# A minibinder against an 8-oxo-dGTP diphosphatase

The target was an 8-oxo-dGTP diphosphatase from Micromonosporaceae. The site comprised helical residues Arg53, Glu54 and Glu63 and loop residues including Gly57, His59 to Val61, Asp89 to Gly92, Arg97 and Arg138. Every structure and binding effect described here was a computational prediction, with nothing measured.

Target sequence: MHVVVTGALVENGAVLLVHRRPTRRAYPDLWDLPGGHVEAGESELQALAREMREELGVHIVAESSSRLGDWHAGSGEDAVHVGVWQIGDWVGSPTNRAPDEHDDIAWVGISELSGLPLVHDDMAALVRSLREPDRLPRRDEARTAASPSGPEVHRCSPLRS

Starting 90-residue binder: MKKKKKLAKKIKKKAKKLMKELEKDWPGEVDKIVAIAKDFVKDYMRGGGKAAKKKAKKKIKAKSKRLSPRHIAMLEYMQYELEDLERRLR

The binder faced the site mainly through helix 4. Each variant was made from, and compared with, the reference, meaning the best design up to that point. Mutations always refer to the binder.

## Helix 4 and the approach from helix 1

The first variant combined Gly49 to Ala, His71 to Gln and Tyr77 to His, and its predicted affinity came out ahead of the starting design's. Positions 49 (helix 3) and 71 (helix 4) had no steady target contact before or after. On helix 4, Tyr77 had rested against target His59, Val91 and Gly92, and the smaller histidine kept the latter two. Credit could not be divided here, and all three mutations were carried forward.

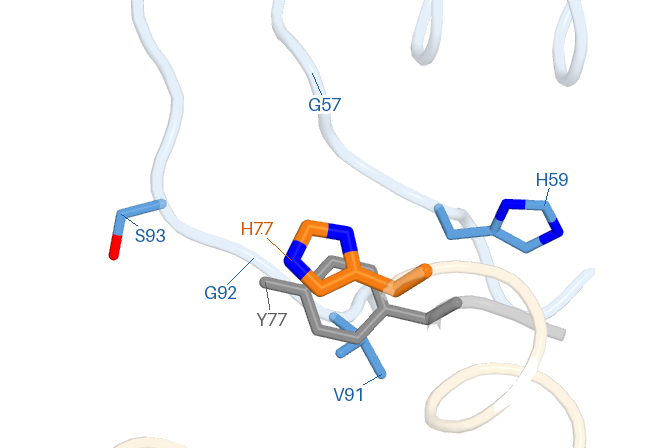
Tyr77 to His near target His59, Val91 and Gly92, with the old side chain gray, the new one orange and target residues blue. Only one of the repeated predictions is pictured each time, with dashes for its possible hydrogen bonds; the description keeps to bonds found in a majority of the models.

With Asp25 to Lys, in helix 1, predicted engagement remained about steady. The charge reversal removed a salt bridge to target Arg138, while binder His77 gained a hydrogen bond to target His59. The bridge may have been dispensable, or its loss offset. The reference kept Asp25.

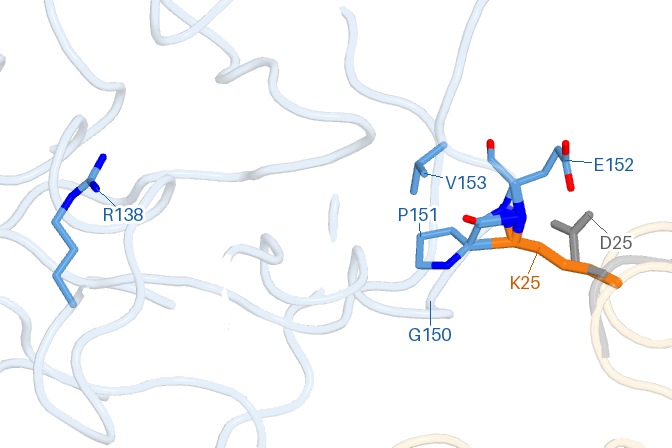
Asp25 to Lys near target Arg138.

After Leu22 to Met, also in helix 1, the modelled interface was plausibly more stable. Leucine had only grazed target Val91, whereas methionine settled against it. The longer, flexible side chain probably reached this hydrophobic surface more easily. Met22 was carried forward.

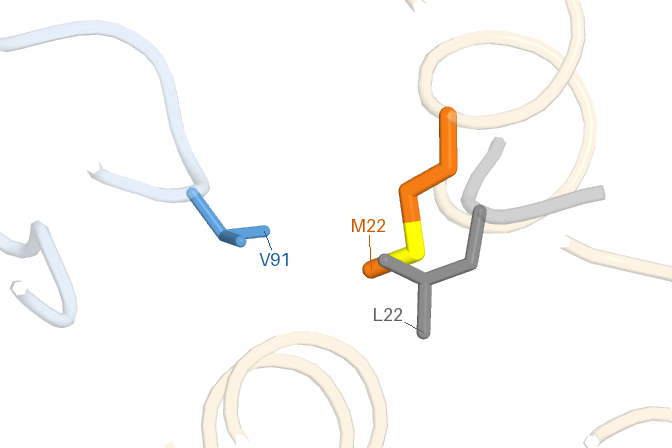
Leu22 to Met beside target Val91.

## The binder's loops

Upon Trp26 to Phe, in the loop after helix 1, the complex was predicted to form more readily. Both rings lay against target Val91. Elsewhere, binder His77 lost contact with target Gly92, and binder Asp84 lost its salt bridge to target Arg97. The contacts did not explain the gain, though the smaller ring may have fitted more comfortably. This variant became the reference.

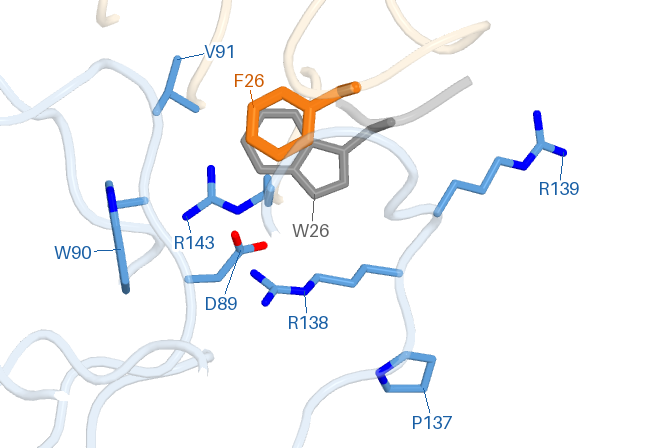
Trp26 to Phe near target Val91, Arg138 and Arg139.

For Phe26 to Met with Pro27 to Ser, computed binding strength seemed far lower than for the reference. Phe26's contact with target Val91 and Pro27's light touch on target Arg139 both disappeared, and the binder shifted. Binder Arg70 found new contacts, but Met22 left target Val91 and Glu76 left target His59. Losing the ring, the rigid proline or both may have unsettled the loop.

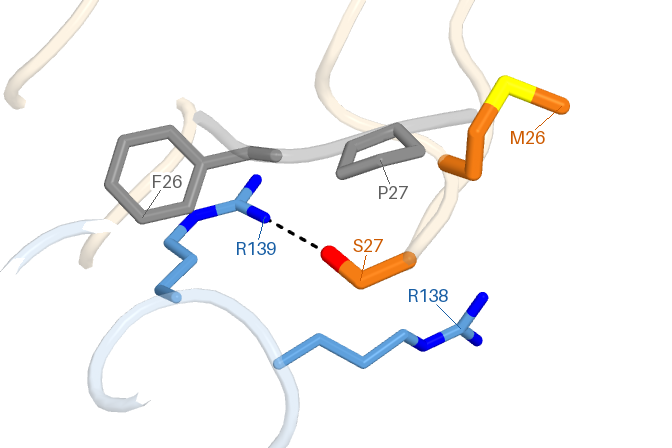
Phe26 to Met and Pro27 to Ser near target Arg138 and Arg139, with the old binder laid onto the new pose.

The predicted consequence of Leu67 to Gly, in the loop before helix 4, was greatly weakened binding. Neither residue touched the target steadily, so the contacts offered no explanation. Glycine may have loosened the loop that positioned the helix.

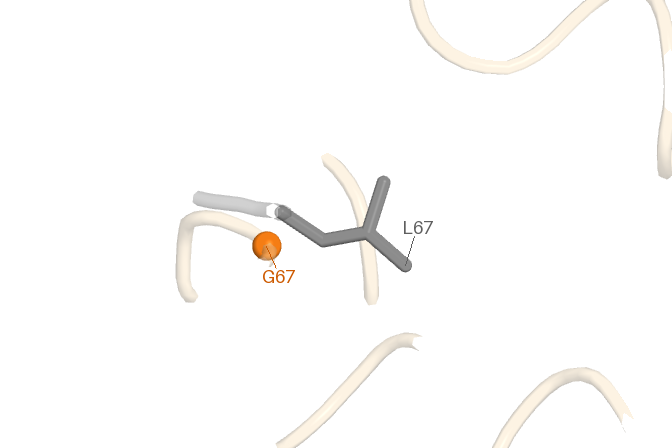
Leu67 to Gly, with no target residue close enough to draw.

The predicted affinity of the Phe26 to Glu variant came out far behind the reference's. Glutamate gave up the contact with target Val91. Despite gains along helix 4, binder Met22 also left Val91, and binder Glu76 lost its hydrogen bond to target His59. A charged side chain probably could not replace an aromatic ring beside this nonpolar patch.

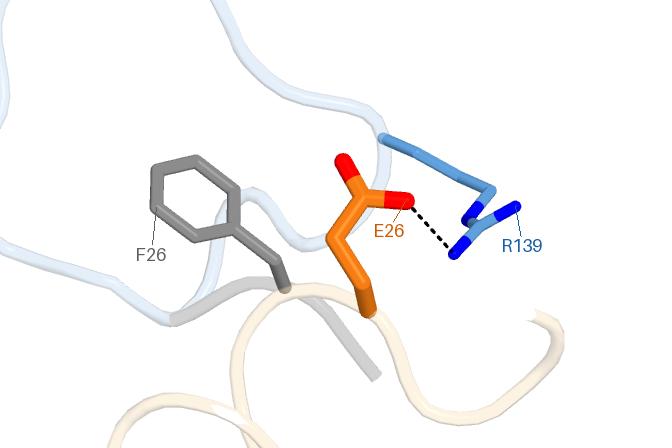
Phe26 to Glu near target Arg139, with the old binder laid onto the new pose.

## Helices 3 and 4 and the face toward Val91

With Lys57 to Arg in helix 3 and Leu75 to Val in helix 4, predicted engagement intensified. Neither position contacted the target steadily, before or after. Binder His77 regained target Gly92 and binder Asp84 regained its bridge to target Arg97, while Phe26 came away from target Val91. The effect was presumably indirect and could not be assigned to either mutation. Both were carried forward.

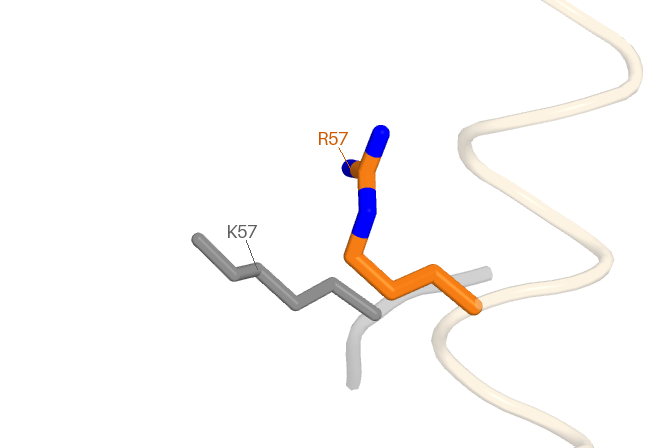
Lys57 to Arg, with no target residue close enough to draw.

After Arg70 to Ile, on helix 4, the modelled interface was much less stable. Arginine had formed a salt bridge with target Asp89, whereas isoleucine leaned on target Val61 and Val91. The added hydrophobic contact apparently could not replace the charge pair.

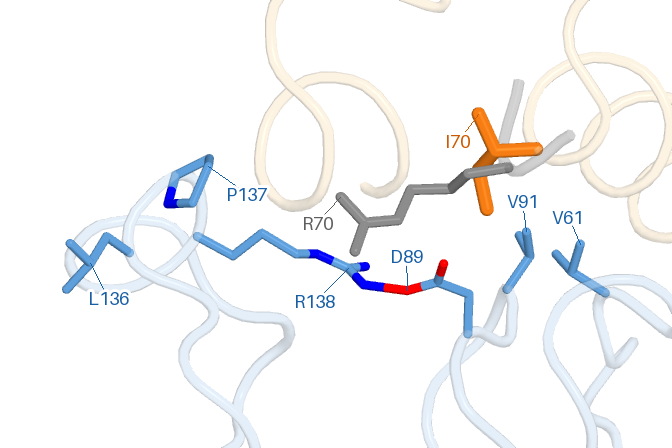
Arg70 to Ile near target Val61, Asp89 and Val91.

Upon Met22 to Arg, Ala73 to Leu and Glu76 to Ala together, the complex was predicted to form far less readily. No reliable binding position emerged. In the reference, Met22 had covered target Val91, Ala73 had skimmed target His59, Ile60, Val61 and Val91, and Glu76 had hydrogen-bonded to His59. Charge beside the valine, crowding at position 73 or the lost bond could each have been responsible.

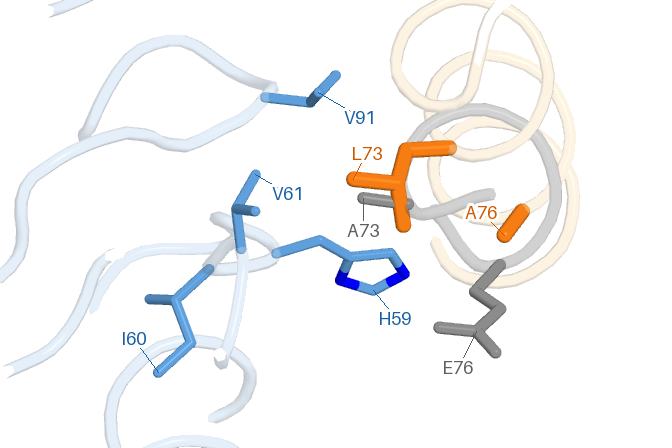
Ala73 to Leu and Glu76 to Ala near target His59, Ile60, Val61 and Val91.

For the reversion His77 to Tyr, computed binding strength seemed lower than for the reference. Both rings touched target His59, Val91 and Gly92. Binder Phe26 even regained target Val91, and binder Tyr80 gained a hydrogen bond to the backbone of target Arg53, so the contacts did not explain the decline. The compact histidine may have fitted better, and probably contributed to the first variant's gain.

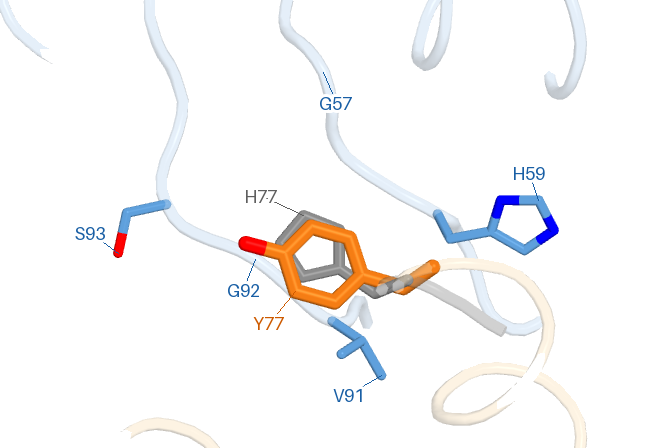
His77 to Tyr near target His59, Val91 and Gly92.

## From the first loop into helix 2

The predicted consequence of Pro27 to Arg was severely weakened binding. Proline had no steady target contact in this reference, yet with arginine the binder could not be placed confidently. As in the variant containing Ser27, the loop may have missed proline's backbone constraint.

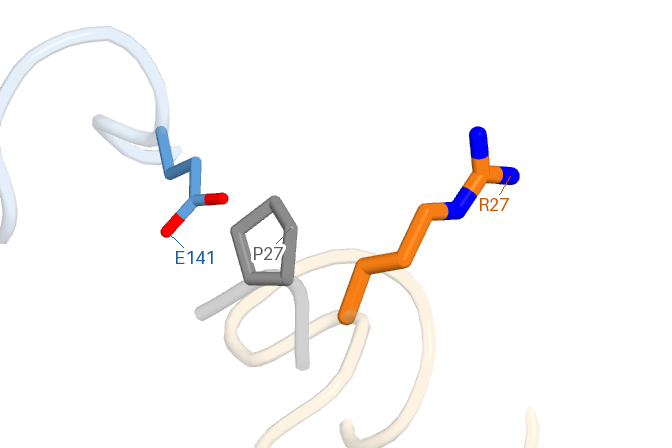
Pro27 to Arg near target Glu141, with the variant laid onto the earlier design's pose.

The predicted affinity of the Glu29 to Ala variant, in helix 2, came out far behind. Neither residue held the target steadily. Binder Arg70 gained contact with target Arg138, and binder Tyr80 bonded to the backbone of target Arg53. The cause was unclear, though an acid might have helped the lysine-rich binder approach an arginine-rich surface.

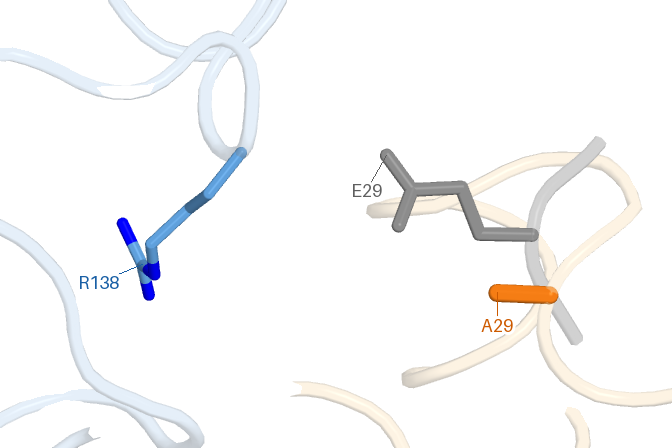
Glu29 to Ala near target Arg138.

## Along helix 4 and its flank

With Arg70 to Thr, predicted engagement faded sharply. The salt bridge to target Asp89 vanished, and threonine only brushed target Val61 and Val91. Contacts gained by binder Phe26 and Tyr80 did not compensate. Taken with the isoleucine result, this suggested that position 70 needed arginine's reach and positive charge.

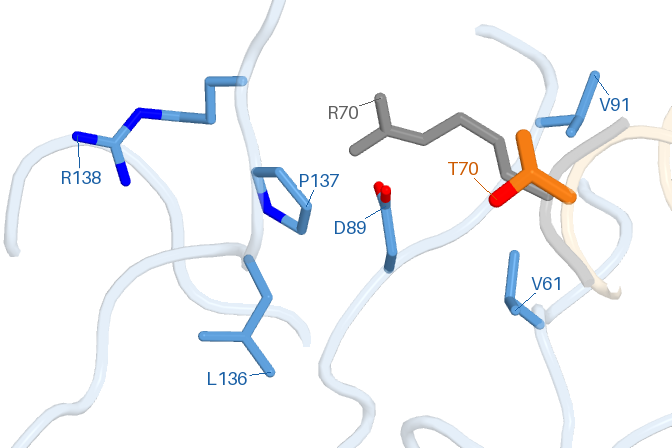
Arg70 to Thr near target Val61, Asp89 and Val91.

After His77 to Gln, the modelled interface was far less stable. Glutamine kept target Val91 and Gly92 and hydrogen-bonded to the backbone of target Gly57 and His59, but no longer lay against His59 as the ring had. Binder Phe26 and Tyr80 gained contacts, while Met22 lost Val91. A ring seemed to suit this spot better than a flexible amide, with histidine preferred over the bulkier tyrosine.

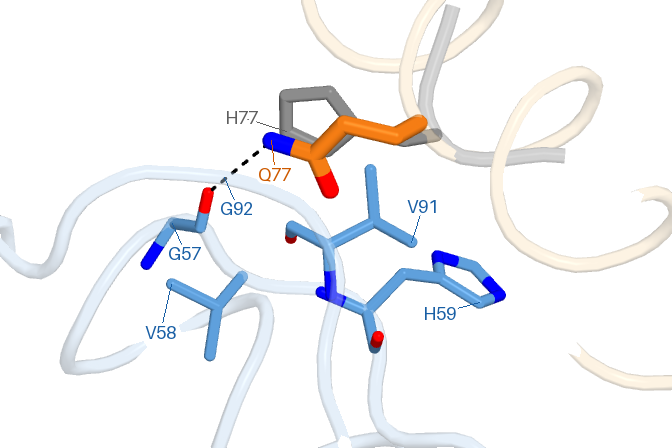
His77 to Gln near target Gly57, His59, Val91 and Gly92.

Upon Asp25 to Lys with Pro69 to Tyr, the complex was predicted to form less readily. The binder shifted, and position 25 traded a faint contact with target Arg143 for one with target Gly92. On helix 4, Tyr69 met target Glu63 as proline had. Lys25 alone had been neutral in an earlier reference, which cast suspicion on the tyrosine without isolating it.

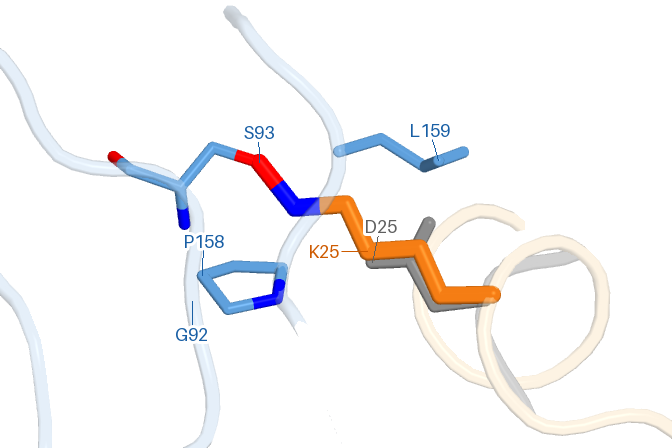
Asp25 to Lys near target Gly92 and Ser93, with the old binder laid onto the new pose.

For Glu81 to Gln, on helix 4, computed binding strength seemed lower than for the reference. The salt bridge to target Arg97 gave way to a hydrogen bond with the backbone of target Gly57. Because the two side chains are similar in size, the lost charge was the likely cause.

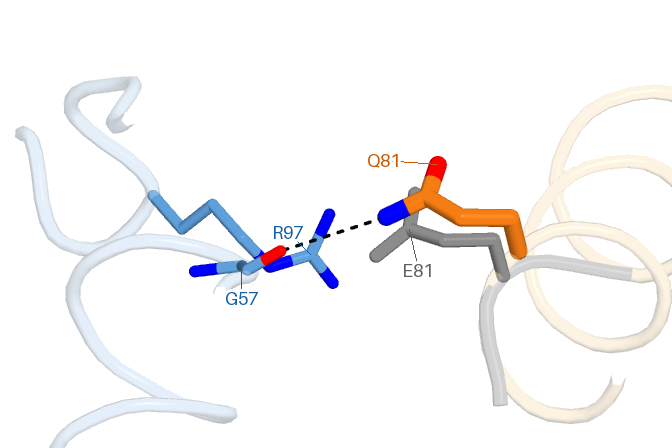
Glu81 to Gln near target Gly57 and Arg97.

## What this target wants from a binder

The best design carried Met22, Phe26, Ala49, Arg57, Gln71, Val75 and His77. Its interface was modelled with confidence, and it was predicted to bind far better than the starting design.

Final sequence: MKKKKKLAKKIKKKAKKLMKEMEKDFPGEVDKIVAIAKDFVKDYMRGGAKAAKKKARKKIKAKSKRLSPRQIAMVEHMQYELEDLERRLR

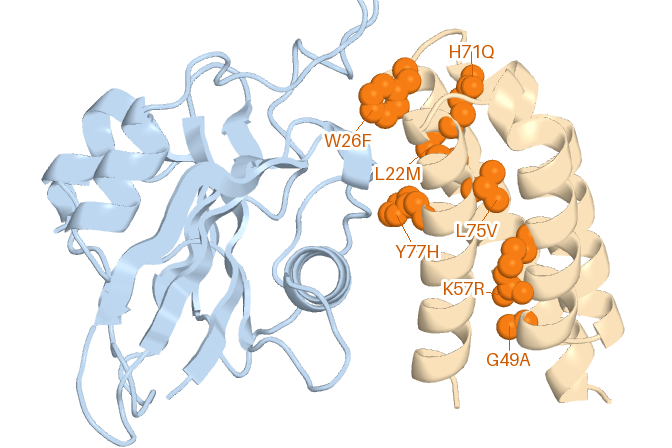
The final complex, with the target pale blue, the binder pale orange and side chains that differ from the start as orange spheres.

The predictions favored covering target Val91 with flexible, nonpolar Met22 and compact, ring-bearing His77, which also met target His59 and Gly92. Around this center they favored complementary charges, with binder Arg70 toward target Asp89 and binder Glu81 toward target Arg97. Other binder residues held contacts that were never tested singly: Met74 with Val91, Glu76 with His59, Asp84 with Arg97, Tyr80 with Arg53 and Pro69 with Glu63. Binder Arg88 remained near the like-charged target Arg97, a possible liability.

The predictions also favored keeping Phe26, Pro27, Glu29 and Leu67, although none held the target steadily in the final model. They argued against stripping the ring from position 26, putting glycine at 67, or trading the salt bridges at 70 and 81 for uncharged contacts.